# Substitutions in a helical minibinder against a Lokiarchaeota GRAM domain protein

The starting design is a 79-residue minibinder with two helices and many charged side chains, and it has no reliably modelled position on its target. That target is a GRAM domain-containing protein, possibly just one domain of it, from a Candidatus Lokiarchaeota archaeon.

Target sequence: MPLFKKRTREIKQKFAGNDILLTSRGANFFGQESKGLGQIRGNGVLLLTNKELYFGMWTPKKDLKIPIVAIKSIENPKSFLGKSVLRKLLKINFINDGDDLDAAAWYVKDLVSWTQELEQLIRNIKNF

Starting binder: DEHEEDDDEEERREIRELIRQYYEEGEELVEELRRAKNSNNRRARRRLRRRIRLYLESAAGILEEILRFARREGRSEQQ

Co-folded model of the target and the binder:
């Protein structure tokens, strides 16, 4: 049985009334540019709906919500915030709550699906 | 039955990976402490204290999950 089953269930229940397009259990959070030196990395659940990208850290219980409309671009670099890895990351460039350009990145297993789904949602928004 | 053994091995792998990532975060924290002391930067030290608190909260959560896993294995052996 997976680690943090209760916390993961709580996170998914927040979106029970929504169409969840993707979920990644154990997504590894590499940080957020605007948070600086006081932030912590951790694992959790990365979840995509047609309205937002949501990350809920298992421990400590923190979350990050990025509305799809706020996303500017998607990248797949091998480094983020001065950390280099052997595998490509999901990096999201977005406008944060303070109206500043920001970025966050994760390692996820199915990076291609995550990138394609996010790009499709962004395209759909542009066509309105 | 074989699926149950695969699930336990997957959970052990997840525990090992979680512990590894926790140690890596701790190593970065120790290095940041050294830099903050050498630079005498009060703002950096204040932010670092907050990060230390969060790091300890993460440790408590990880420990709780490890103990929960260990209790499950103990019950299986008794039965």

All structures and effects on binding described here come from computation, not experiment. Each mutant is made from, and compared with, the best design so far. Substitutions are always in the binder, and target residues are identified as such.

## The two helices

The first mutant combines Arg47Lys and Glu65Gln in helix 2, where neither original residue has an assignable partner. Computed binding goes down, and the starting design is retained. The mutant's placement is also uncertain, so contacts cannot explain the decline.

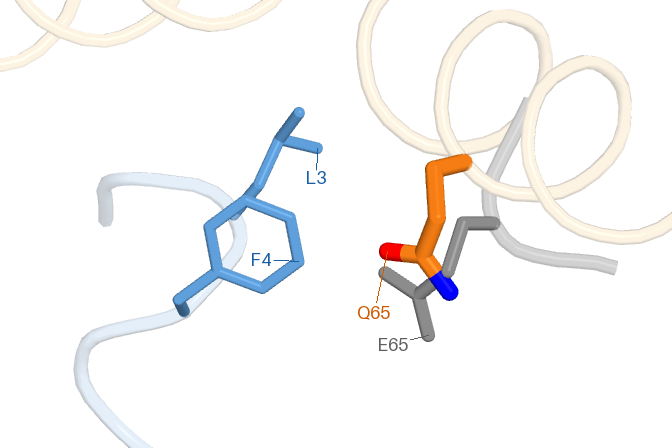
Glu65Gln is shown near target Leu3 and Phe4, with the old side chain in gray, the new one in orange and target residues in blue. These views use one predicted model apiece and draw its polar contacts as dashes; only those that persist from model to model count as bonds in the text.

Leu54Ser and Gly61Leu alter two more helix 2 positions without known contacts. The pair is predicted to be damaging and is discarded. Again there is no dependable pose from which to draw a reason.

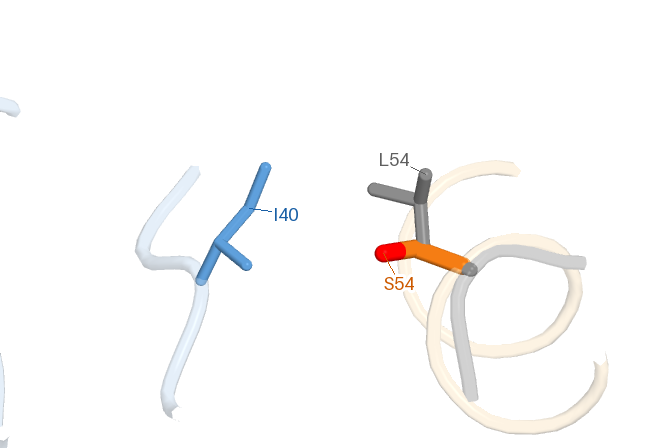
Leu54Ser is shown beside target Ile40, with the old binder superimposed on the new pose.

The next mutant carries His3Asp and Gln21Asp in helix 1 and Tyr55Phe in helix 2, all at sites with undefined partners. Computed binding rises sharply, and all three are carried forward. The binder now has a defined pose, in which Asp21 forms salt bridges with target Arg41 and Arg87, hydrogen-bonds to target Asn43 and packs against target Asn28. Phe55 only grazes target Ile40, and Asp3 makes no lasting contact. A carboxylate suits this basic, polar patch, making Asp21 the likeliest contributor, although its effect is not isolated.

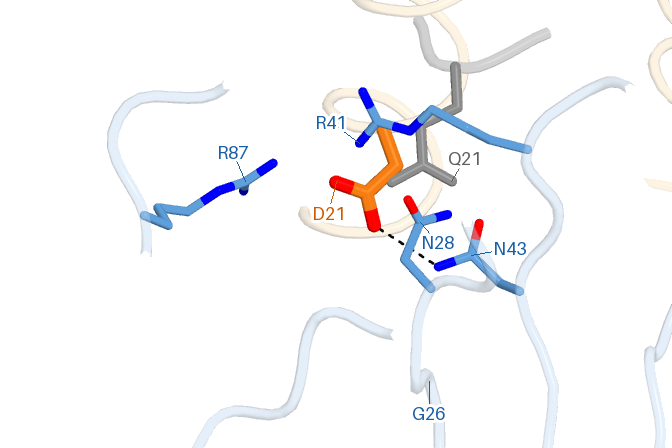
Gln21Asp is shown among target Gly26, Asn28, Arg41, Asn43 and Arg87.

## Contacts with the target's loops

Glu28Phe replaces a helix 1 residue that rests against target Lys83, while Arg47Gln replaces a helix 2 residue lying on target Leu37. Together they are predicted to be advantageous, and both are kept. Phe28 still packs on Lys83, Gln47 meets target Gly38, and the binder's Arg51 now reaches Leu37. The ring may cover the lysine's aliphatic stem well, or removing a positive charge may help against a basic target.

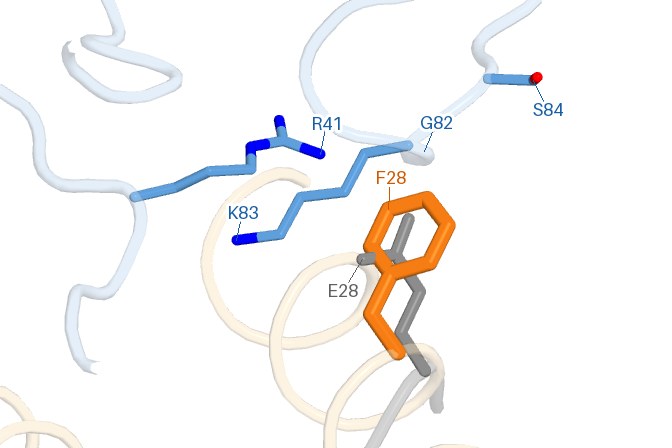
Glu28Phe is shown with target Arg41, Gly82, Lys83 and Ser84.

Arg51Tyr and Glu57Asp follow in helix 2. Arg51 lies along the target loop from Leu37 to Ile40 and hydrogen-bonds to the backbone of its Gln39, though it also approaches the like charge of target Lys83. Glu57 packs on target Pro60. The pair is predicted to be severely damaging and is dropped. No reliable pose remains, perhaps because a rigid ring fits the loop poorly or because the shorter acid serves less well beside Pro60.

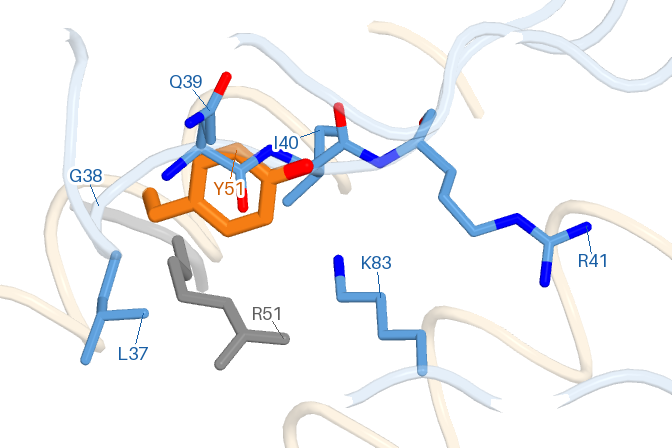
Arg51Tyr is shown against target residues Leu37 to Arg41 and Lys83, with the mutant placed on the earlier pose.

Glu11Thr, Arg51Met and Phe55His change, respectively, a helix 1 contact with target Met1, Pro2 and Leu3, the same loop-binding arginine, and the light contact with target Ile40. Computed binding falls steeply, so none is retained. The binder shifts: Thr11 just brushes Pro2, Met51 and His55 have no stable partners, and Asp21 and Glu24 lose their salt bridges to target Arg41. Weakening separate parts of the interface at once may let the helices slip.

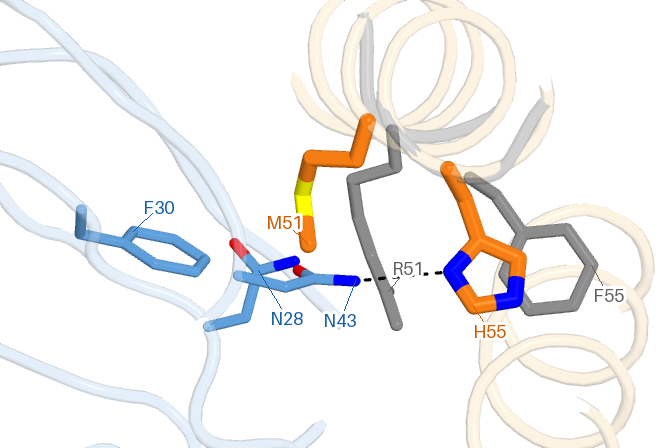
Arg51Met and Phe55His are shown with target Asn28, Phe30 and Asn43, the old binder overlaid on the new pose.

## The basic patch and its surroundings

Glu24Gln neutralizes a helix 1 residue paired with target Arg41 and Arg87, and Gly61Asp adds a side chain where helix 2 skims target Phe4 and Thr59. The combination is predicted to be tolerated but brings no gain, and it is not adopted. Gln24 hydrogen-bonds to Arg41, Asp61 bonds to and packs on Thr59, and the binder's Glu10 gains a salt bridge with target Arg25. An amide may be an adequate partner for the arginine, or the new contacts may offset those lost.

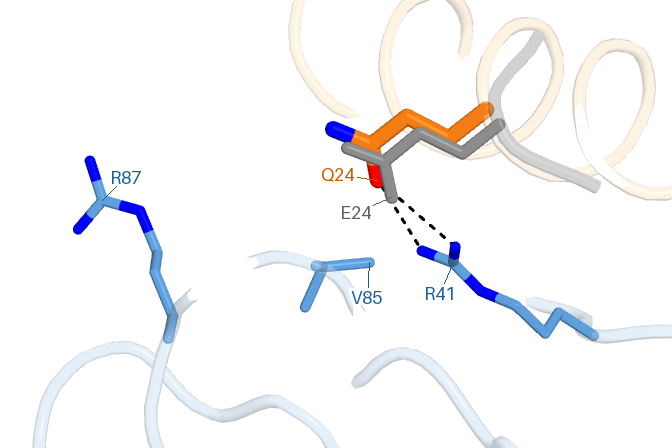
Glu24Gln is shown facing target Arg41, Val85 and Arg87.

Asp21Asn removes the charge that bridges target Arg41 and Arg87, and the accompanying Arg51Met replaces the arginine along the target's Leu37–Ile40 loop. Computed binding declines, leaving the best design so far unchanged. Asn21 still packs on target Asn28 and hydrogen-bonds to target Asn43 and Arg87, but it cannot form salt bridges. Met51 touches only target Gly38. Since asparagine nearly matches aspartate in shape, the missing charge is a plausible cause, though this mutant alone cannot separate the substitutions.

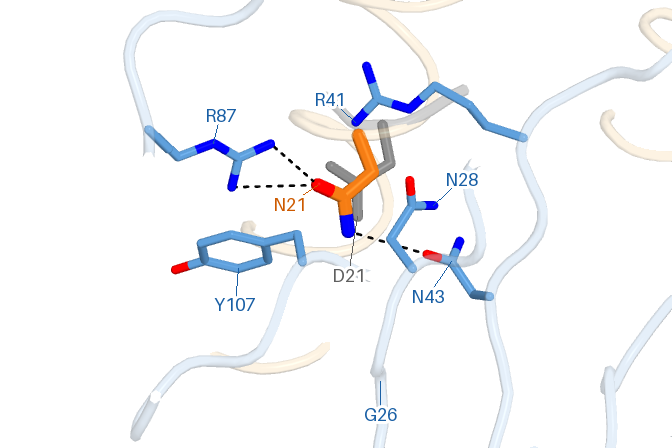
Asp21Asn is shown with target Gly26, Asn28, Arg41, Asn43, Arg87 and Tyr107.

Glu14Asp and Phe28Asp both lie in helix 1. Glu14 pairs with target Arg25, packs on target Leu3 and bonds to its backbone, while Phe28 covers target Lys83. The mutant is predicted to be damaging and is set aside. Asp14 keeps only the Arg25 salt bridge. Asp28 forms salt bridges with target Arg41 and Lys83, but the binder's Gln47 and Arg51 lose some of their loop contacts. The added ion pairs apparently fail to repay the lost reach and packing.

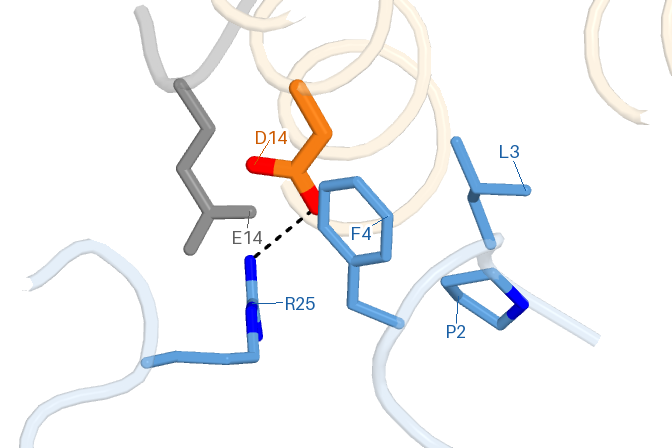
Glu14Asp is shown near target Pro2, Leu3, Phe4 and Arg25.

In helix 2, Leu54Gln replaces a residue packed on target Ile40, and Ser58Gln lengthens one bonded to the backbone of target Thr59. Computed binding is essentially unchanged, and neither is kept. Gln54 still meets Ile40, and Gln58 reaches the backbones of both Thr59 and target Arg41. Meanwhile the binder's Arg50 loses its bond to the backbone of target Gly38 and Glu14 loses its packing on target Leu3, so gains and losses may cancel.

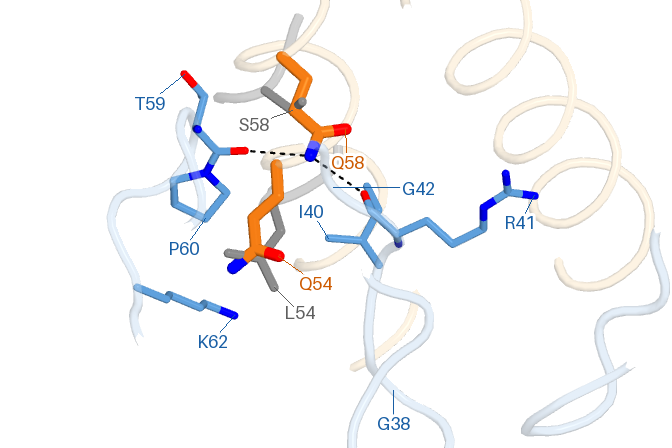
Ser58Gln and Leu54Gln are shown among target Gly38, Ile40, Arg41, Thr59, Pro60 and Lys62.

Glu11Asp, Glu25Leu and Glu65Lys alter glutamates across both helices. Glu11 lies against target Met1 to Leu3, and Glu65 packs on target Phe4 and bonds to its backbone. Glu25 packs on target Ile40 and Arg41, bonds to the latter's backbone and pairs with target Lys83. Computed binding drops heavily, and the mutant is rejected. Its pose is undefined, but the chemistry suggests reasons: neither leucine nor lysine can accept a side-chain hydrogen bond, and the binder loses negative charge opposite a basic surface.

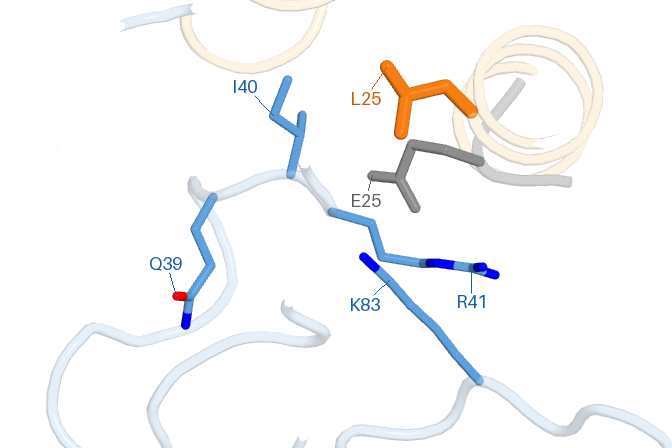
Glu25Leu is shown with target Gln39, Ile40, Arg41 and Lys83, the mutant superimposed on the earlier pose.

Asp21Pro replaces the aspartate between target Arg41 and Arg87, and Glu57Asp shortens the residue on target Pro60. The pair is predicted to be highly damaging and is not carried forward. The binder again lacks a reliable placement. Proline removes the carboxylate and probably distorts helix 1, but Glu57Asp has now appeared in two mutants that lose their pose and may share responsibility.

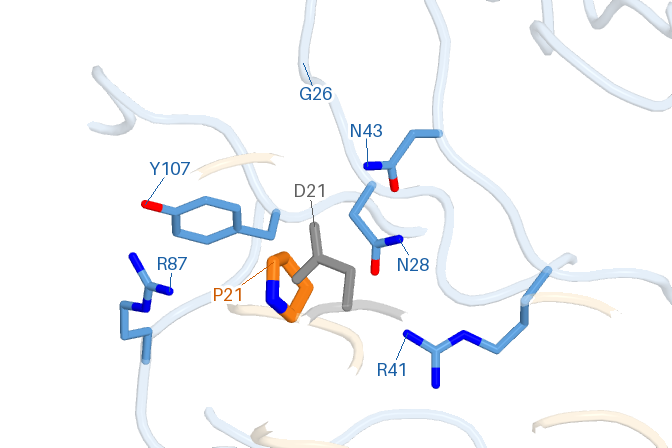
Asp21Pro is shown beside target Gly26, Asn28, Arg41, Asn43, Arg87 and Tyr107.

## Packing along the helices and the target's amino terminus

Leu18Ile changes a helix 1 residue resting on target Asn43, and Arg51Met again replaces the arginine on the target's Leu37–Ile40 loop. Computed binding goes up, making this the best design so far. Ile18 reaches target Trp58 as well as Asn43, while Met51 touches target Gly38. The binder's Phe55 settles on target Ile40, and its Ile62 on target Phe4. Better nonpolar packing and relief of repulsion near target Lys83 may both contribute. Met51 is evidently compatible with a predicted gain, which points toward its companion substitutions in the earlier losses.

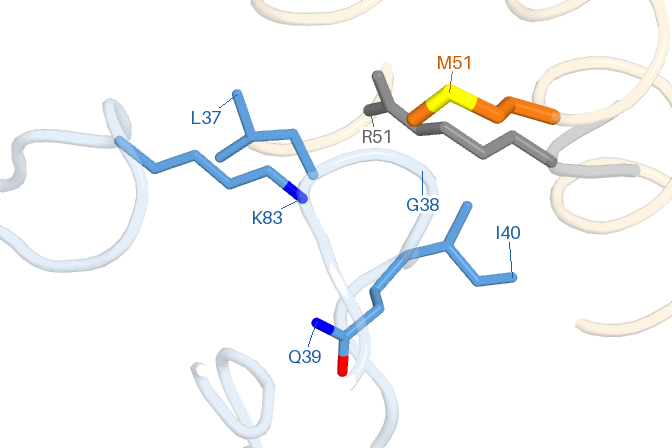
Arg51Met is shown against target Leu37, Gly38, Gln39, Ile40 and Lys83.

Tyr22Met, in helix 1, affects a faint contact with target Asn43 and Thr59, and Ile66Thr, in helix 2, a similarly faint one with target Leu3. They are predicted to be damaging and are discarded. Met22 has no consistent partner, whereas Thr66 packs on Leu3. These small contact changes do not explain the result; the original residues may help support the binder's own fold.

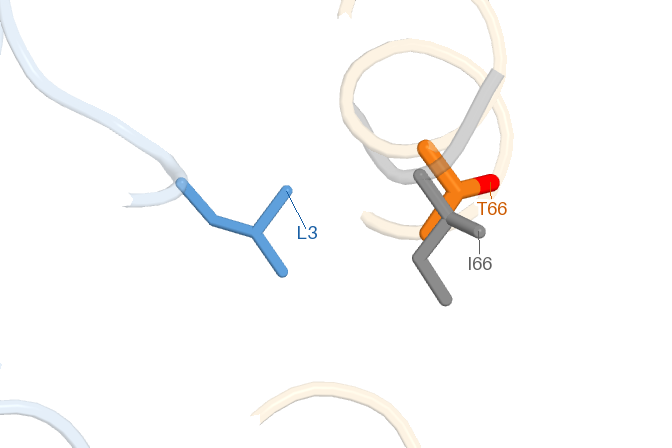
Ile66Thr is shown next to target Leu3.

Gly61Asp returns at the position skimming target Phe4 and Thr59, now with Ser76Arg at a helix 2 site that has no regular target contact. Computed binding holds steady, and neither is adopted. Asp61 again bonds to and packs on Thr59, while Arg76 remains unengaged. With the earlier Gly61Asp mutant, this suggests that an extra bond to Thr59 adds little, perhaps because it merely replaces bonds to water.

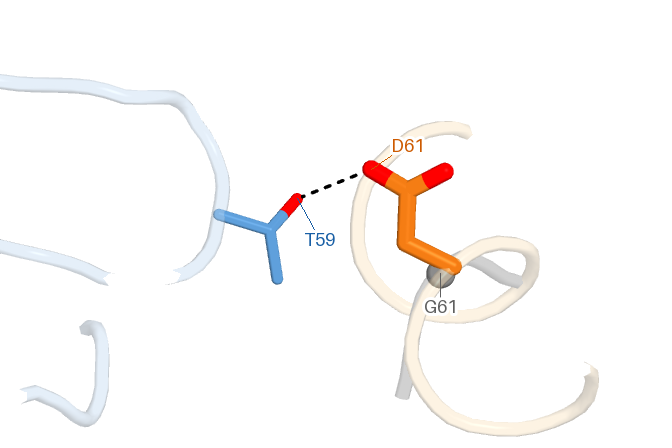
Gly61Asp is shown beside target Thr59.

Glu17Phe and Glu24Ile replace helix 1 acids that, respectively, pack on target Lys109 and pair with target Arg41 and Arg87. Arg72Lys changes a helix 2 contact with target Met1. A large fall in computed binding rules out the set. Phe17 only brushes target Arg87 and Tyr107, Ile24 scarcely reaches Arg41, and Lys72 hardly meets Met1. Asp21 also loses its salt bridge to Arg87. Nonpolar side chains probably leave the basic patch without partners, whereas the earlier Gln24 could still hydrogen-bond.

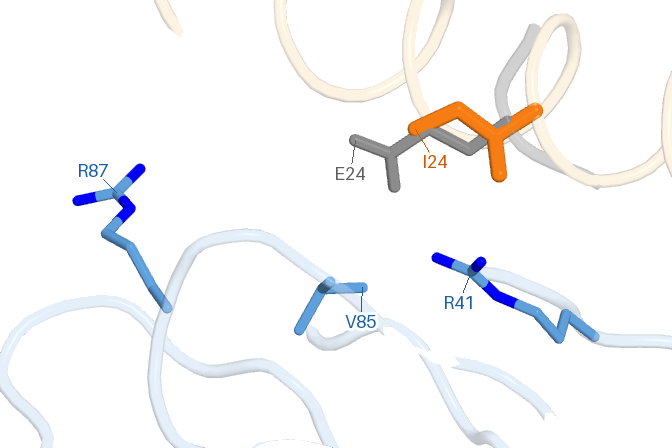
Glu24Ile is shown with target Arg41, Val85 and Arg87.

Glu11Val and Ile15Tyr lie early in helix 1, where Glu11 bonds to the backbone of target Met1 and packs on target Pro2, and Ile15 packs on target Leu3. Computed binding goes down, and the substitutions are not kept. Neither new residue holds a contact. Target Arg41 trades its salt bridges with Asp21 and Glu24 for one with Glu25, suggesting that releasing the target's amino terminus disturbs interactions farther along the helix.

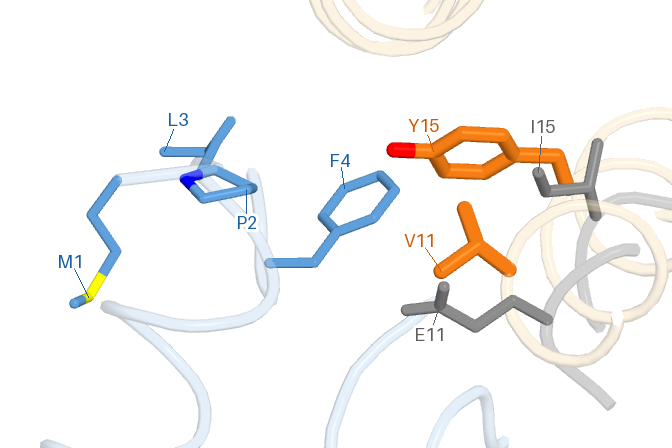
Glu11Val and Ile15Tyr are shown near target Met1, Pro2, Leu3 and Phe4.

## What the predictions favor

The best design overall carries His3Asp, Leu18Ile, Gln21Asp, Glu28Phe, Arg47Gln, Arg51Met and Tyr55Phe. Its computed binding is far above that of the starting design, and its interface is confidently modelled.

Final binder: DEDEEDDDEEERREIREIIRDYYEEGEFLVEELRRAKNSNNRRARRQLRRMIRLFLESAAGILEEILRFARREGRSEQQ

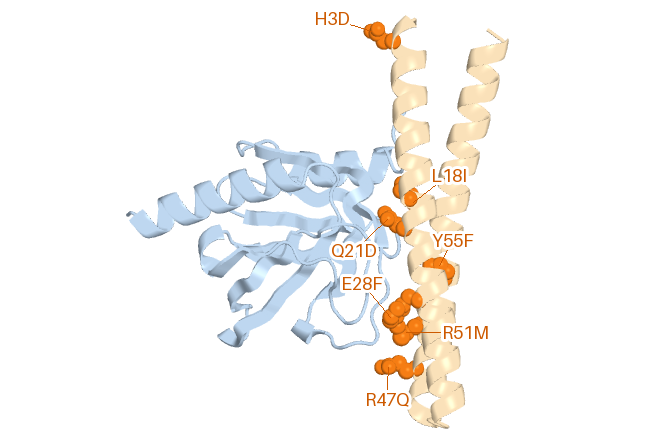
The final complex is shown with the target in pale blue, the binder in pale orange and the side chains that differ from the start as orange spheres.

The predictions favor an acidic face on helix 1, centered on Asp21 between target Arg41 and Arg87. Glu25 supports it at target Lys83 and the Arg41 backbone, as do Glu14 at target Arg25 and Glu17 at target Lys109. Position 24 appears to need a polar side chain, either glutamate or glutamine.

Around these charges, the models favor close packing by Ile18 on target Trp58, Phe28 on target Lys83, Phe55 on target Ile40, and Gln47 and Met51 on target Gly38. The target's amino terminus is held by nonpolar Ile15 and Ile62, by Arg72, and by Glu11 and Glu65, which are long enough to bond to its backbone.

Because every mutant combines substitutions, the cautions are inferences. The predictions disfavor removing the charge at position 21, putting nonpolar residues at 17, 24 or 25, shortening the glutamates at 11, 14 or 57, and replacing Glu65. Tyrosine at 15 or 51 is also suspect, and additional hydrogen bonds around target Thr59 bring no predicted benefit.